Interviewer: This site on a HotDog ACOT-type domain-containing protein mixes greasy side chains, charges of both signs and strand backbone available for hydrogen bonding. An antibody Fv has to cover the first while finding partners for the polar groups it buries.

The target is: MNSPLIKYSQIVMPQDANVLNTLFGGQMVSWMDIAAAKAVHRFLKGTPADAALTRAIDAIEFKETVHVGNWVNFESQVTSTGRSSINIQVDAYKETKSVERLLACTARFTFVSVKKSDDGSYLKIEHNKNI

The starting Fv is: VH: EVQLVESGGGLIQPGGSLRLSCVVSGFTISINEMSWIRQAPGKGLEWVSVIAGLDYTDYADSVKGRFTISRDSSQNTLYLQMNSLRAEDTAVYYCAREHNNEYAWGQGTLVTVSS VL: DIQMTQSPSPLSASVGDRVTITCQASQDISRYLNWYQQKPGKAPKLLIHDATSLQAGVPSRFSGSGSGTDFTFTISSLQPEDIATYYCQQYISFVGTFGGGTKVEIK

How do they meet?

Designer: Every structure and outcome here is computed, not measured. H: and L: mark the antibody's heavy and light chains, target residues have no prefix, and numbering is sequential along each chain.

The heavy chain lies along the strand from T54 to D58, with H:E33 and H:E98 forming salt bridges to R55. The light chain pairs its backbone with K124 and sets L:F94 against a largely hydrophobic patch that includes L53, V112 and V114.

Interviewer: What does L:S30T, in CDR-L1, do?

Designer: It is predicted to be neutral. The serine hydrogen-bonds to E126 in a target loop, while threonine finds no stable partner, and H:E33 loses its packing against R55. That loop hydrogen bond seems to be worth little. The starting design remains the current lead.

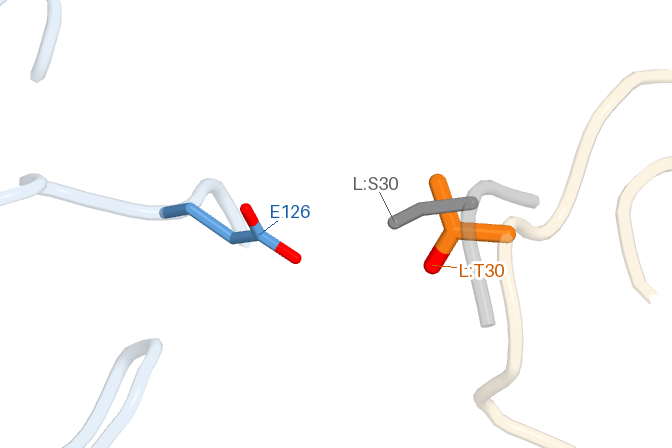
L:S30T beside E126, with the old side chain gray, the new one orange and target residues blue. Throughout, dashed lines are the polar contacts of just the one model drawn; the discussion ignores those that don't recur across predictions.

Interviewer: And H:I31Y, in CDR-H1?

Designer: This mutant scores far above the start and becomes the current lead. Isoleucine touches T54, I57 and F109. Tyrosine keeps I57, reaches V29 on the helix and I60 in a loop, and makes a main-chain hydrogen bond with I57.

Its neighbours adjust: H:N32 lets go of A56 and I57, a backbone bond to R55 passes from H:E33 to H:G53, and H:A52 settles against R55. The gain plausibly comes from the larger ring spanning more hydrophobic surface, together with this new strand pairing.

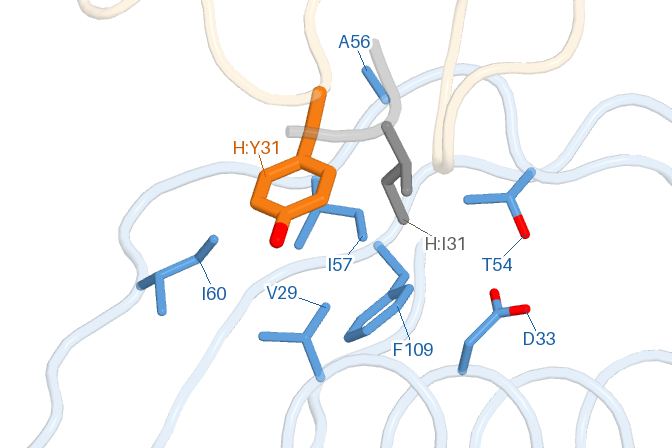
H:I31Y among V29, T54, I57, I60 and F109.

Interviewer: How about H:L54Y in CDR-H2 with L:D50E in CDR-L2?

Designer: The pair is predicted to be strongly deleterious and is dropped. Leucine rests against D33 and I57, whereas tyrosine lies against D33, L53 and T54 and hydrogen-bonds to D33 and T54. Meanwhile H:Y31 loses I60 and its backbone bond to I57. L:E50 keeps the aspartate's salt bridge to R83, so I suspect the bulky ring disturbs the heavy chain's fit, though neither substitution is tested alone.

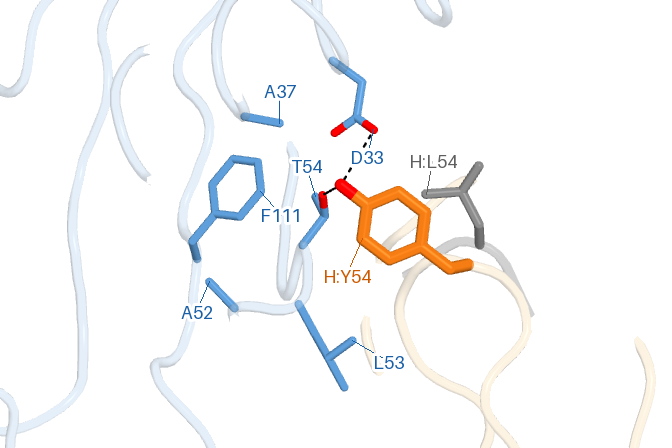
H:L54Y near D33, L53 and T54, with the old binder laid onto the new pose.

Interviewer: What happens with L:Y91I, in CDR-L3?

Designer: It scores far below the current lead, so tyrosine stays. Either residue hydrogen-bonds to K124 through its backbone, which leaves the drop unexplained locally. Elsewhere H:A52 loses R55, H:Y56 loses L53 and L:F94 loses V114. Perhaps the beta-branched side chain shifts the surrounding loops.

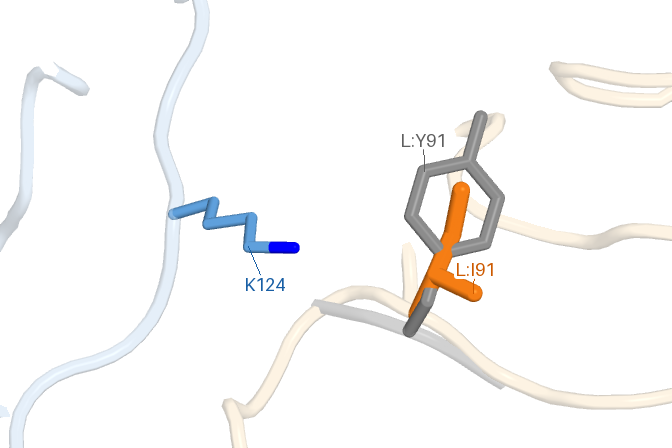
L:Y91I next to K124.

Interviewer: What about H:N32Q, in CDR-H1?

Designer: It is predicted to be beneficial, and this mutant is now the current lead. Asparagine only grazes R55 and D58. Glutamine hydrogen-bonds to D58 and to the backbone of I57, so the extra methylene apparently brings the amide within reach of the strand. The gain comes even though L:Y32 loses a bond to the backbone of E126.

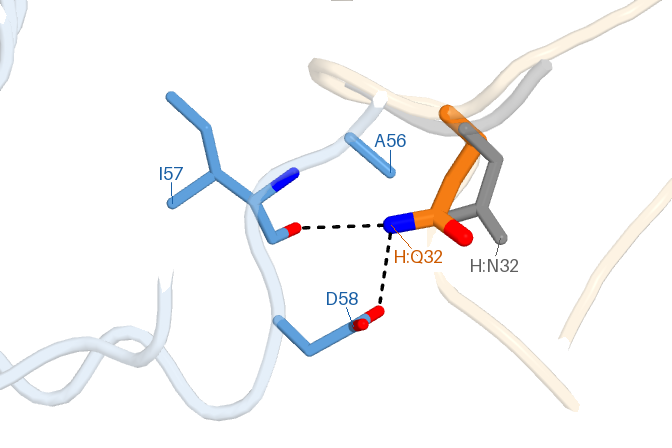
H:N32Q alongside A56, I57 and D58.

Interviewer: And H:A52E, in CDR-H2?

Designer: That scores far below the current lead and is discarded. Alanine sits against R55, but the mutant has no reliably modelled pose, so its contacts are unknown. A glutamate might seem to suit an arginine, yet R55 already has H:E33 and H:E98 as partners. My guess is that another acid crowds like charges together or is costly to bury.

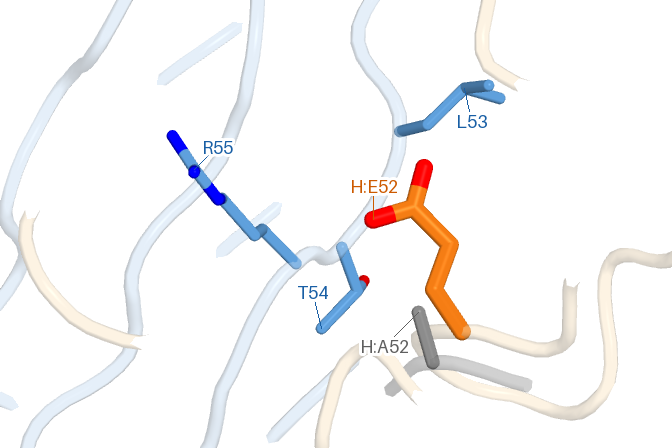
H:A52E with L53, T54 and R55.

Interviewer: How does H:G53P in CDR-H2 fare with L:S93A in CDR-L3?

Designer: Together they are predicted to be highly deleterious, and neither is kept. Glycine makes a main-chain hydrogen bond with R55. Proline, which has a constrained backbone and no amide hydrogen, merely leans on T54 and R55, and H:Q32 loses its bond to I57. Serine and alanine at L:93 both just brush Y122, L123 and K124. Broken strand pairing is the likelier cause, although the pair cannot prove it.

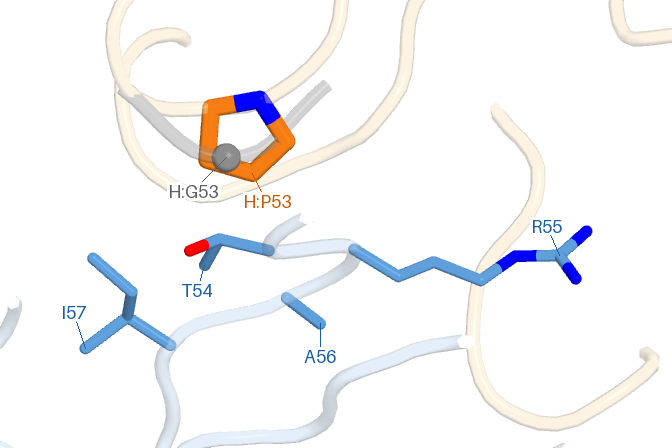
H:G53P by the strand from T54 to I57.

Interviewer: What about H:L54R with L:R31S, in CDR-H2 and CDR-L1?

Designer: This mutant scores far below the current lead and is set aside. Locally it looks attractive. Arginine replaces leucine's packing against S30, D33 and T54 with a hydrogen bond to S30 and a salt bridge to D33. Serine replaces a like-charge encounter with R83 by a hydrogen bond.

However, H:Y31 and H:Q32 both lose their bonds to I57, and H:Y31 leaves I60. The echo of the H:L54Y mutant suggests that larger residues here dislodge CDR-H1, though each comes with a second substitution.

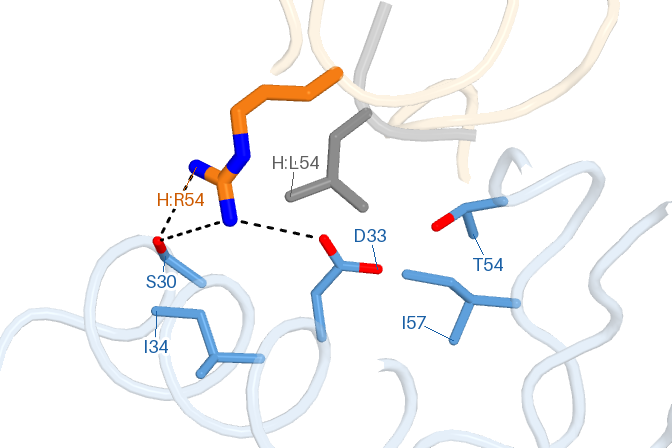
H:L54R near S30, D33, T54 and I57.

Interviewer: And H:Y31I combined with L:Y91D?

Designer: The combination is predicted to be strongly deleterious, so the current lead stands. Isoleucine contacts D33, T54 and I57, giving up V29, I60 and the backbone bond to I57. The bonds from H:Q32 to D58 and from H:G53 to R55 also go. L:D91 retains the backbone bond to K124. Undoing H:I31Y could account for the loss, leaving the aspartate's share unknown.

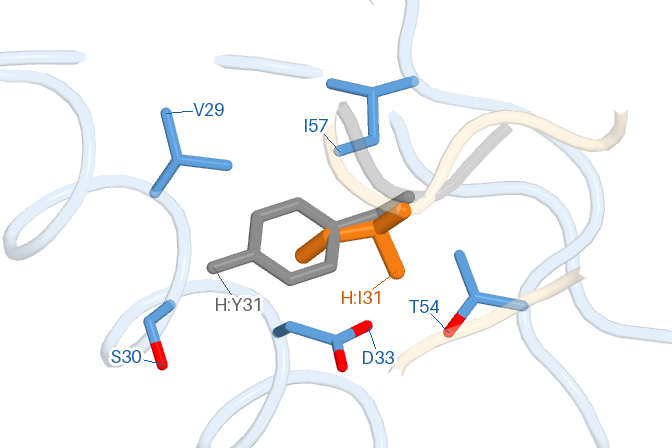
H:Y31I with V29, D33, T54 and I57, the old binder overlaid on the new pose.

Interviewer: What comes of H:A52M together with L:Y91S?

Designer: It scores above the current lead, and both substitutions carry forward. Methionine keeps alanine's contact with R55 and extends to L53, as suits a flexible, uncharged side chain. Serine preserves the backbone bond to K124, while nearby L:Y32 gains I125 and regains its bond to the backbone of E126. Added hydrophobic contact may help, as may extra room in the light chain, but the credit cannot be divided.

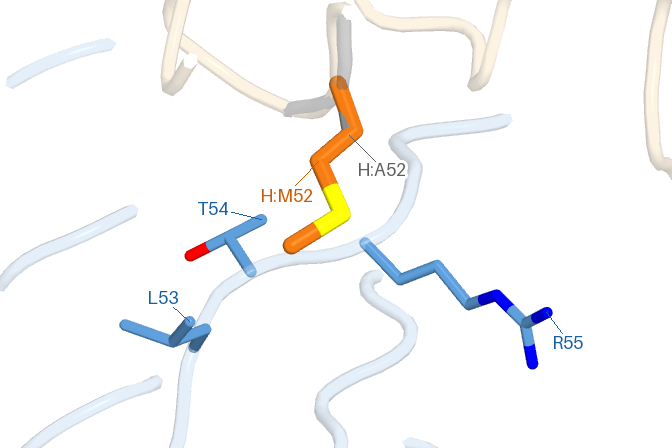
H:A52M beside L53, T54 and R55.

Interviewer: How about L:Y32D, in CDR-L1?

Designer: It scores level with the current lead and is not adopted. Tyrosine lies along K124, I125 and E126, hydrogen-bonding to S84 and the E126 backbone. Aspartate trades all that for a salt bridge to R83, which apparently compensates.

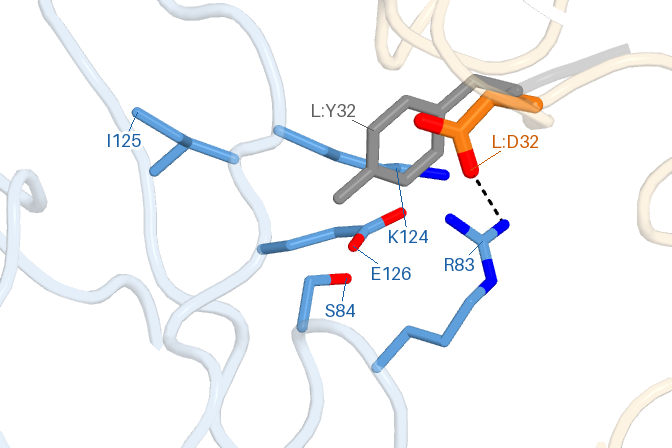
L:Y32D among R83, S84, K124, I125 and E126.

Interviewer: And its neighbour, L:R31K?

Designer: The substitution is predicted to be neutral, and arginine stays. Both side chains touch R83 and hold a positive charge close to it, so the chemistry hardly changes. L:Y32 picks up R83 and loses I125.

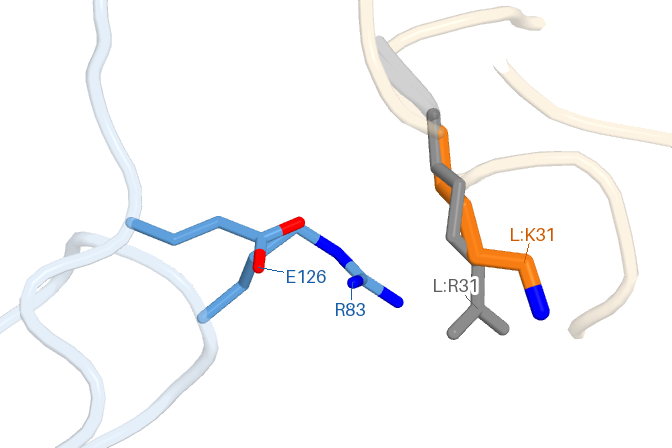
L:R31K with R83 and E126.

Interviewer: What does L:I92Q do in CDR-L3?

Designer: It scores about the same as the current lead, which keeps isoleucine. Glutamine preserves the packing against L123 and K124 and the main-chain pairing with K124, and adds a hydrogen bond to that residue's backbone. The new bond may only repay the cost of taking an amide out of water.

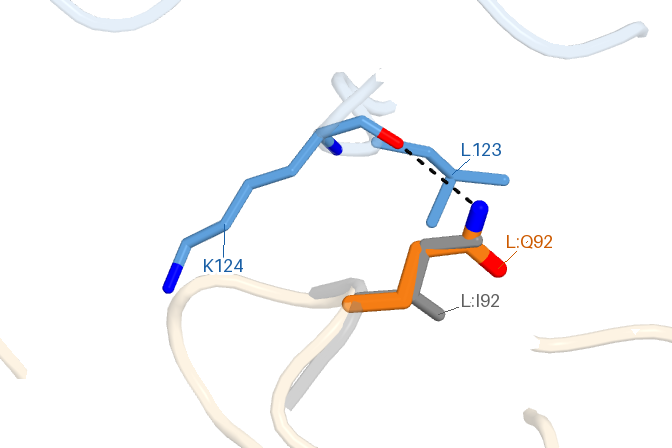
L:I92Q against L123 and K124.

Interviewer: And L:Y32W, in CDR-L1?

Designer: It is predicted to be neutral, so tyrosine remains. Tryptophan covers R83, S84 and K124 but lacks tyrosine's hydrogen bonds, and those from H:H99 to D58 and L:S30 to E126 also disappear. With tyrosine, aspartate and tryptophan scoring alike, this region seems to accept different kinds of contact.

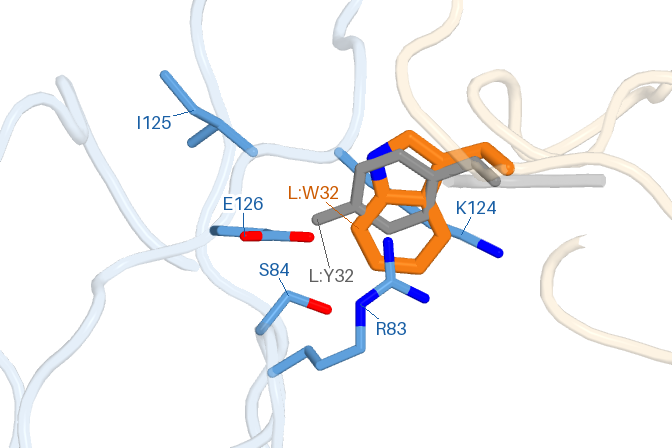
L:Y32W near R83, S84, K124 and E126.

Interviewer: Which design comes out best overall?

Designer: The one carrying H:I31Y, H:N32Q, H:A52M and L:Y91S. It scores far above the start, and its interface is predicted with confidence.

Its sequence is: VH: EVQLVESGGGLIQPGGSLRLSCVVSGFTISYQEMSWIRQAPGKGLEWVSVIMGLDYTDYADSVKGRFTISRDSSQNTLYLQMNSLRAEDTAVYYCAREHNNEYAWGQGTLVTVSS VL: DIQMTQSPSPLSASVGDRVTITCQASQDISRYLNWYQQKPGKAPKLLIHDATSLQAGVPSRFSGSGSGTDFTFTISSLQPEDIATYYCQQSISFVGTFGGGTKVEIK

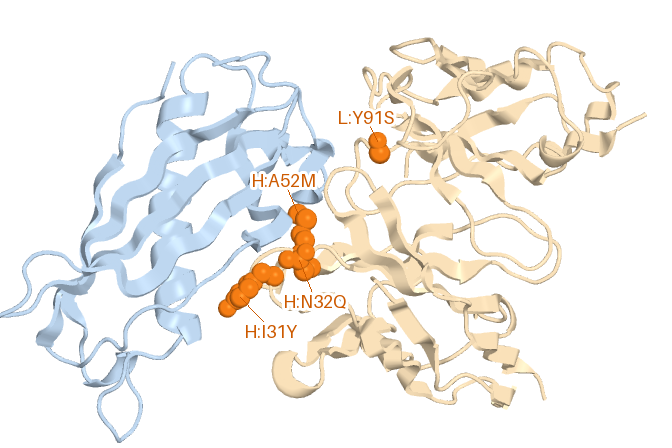
The whole final complex, with the target pale blue, the binder pale orange and side chains that differ from the start as orange spheres.

Interviewer: So what does this target want from a binder?

Designer: The predictions favor a heavy chain fitted closely to the strand from L53 to D58. That means tyrosine at H:31 spanning V29, I57 and I60, glutamine at H:32 reaching I57 and D58, and glycine at H:53 pairing with the R55 backbone. The best design also surrounds R55 with acids at H:33 and H:98 and methionine at H:52, and keeps leucine at H:54 against the helix.

In the modelled light chain, L:91 and L:92 hold K124 through their backbones, and L:F94 covers the hydrophobic patch, though it is never varied. Positions L:30 to L:32 and the L:92 side chain look tolerant.

The predictions argue against glutamate at H:52 and isoleucine at L:91 and, less directly, against proline at H:53 or larger residues at H:54. Even an appealing new salt bridge appears a poor trade when the hydrogen bonds to I57 are lost with it.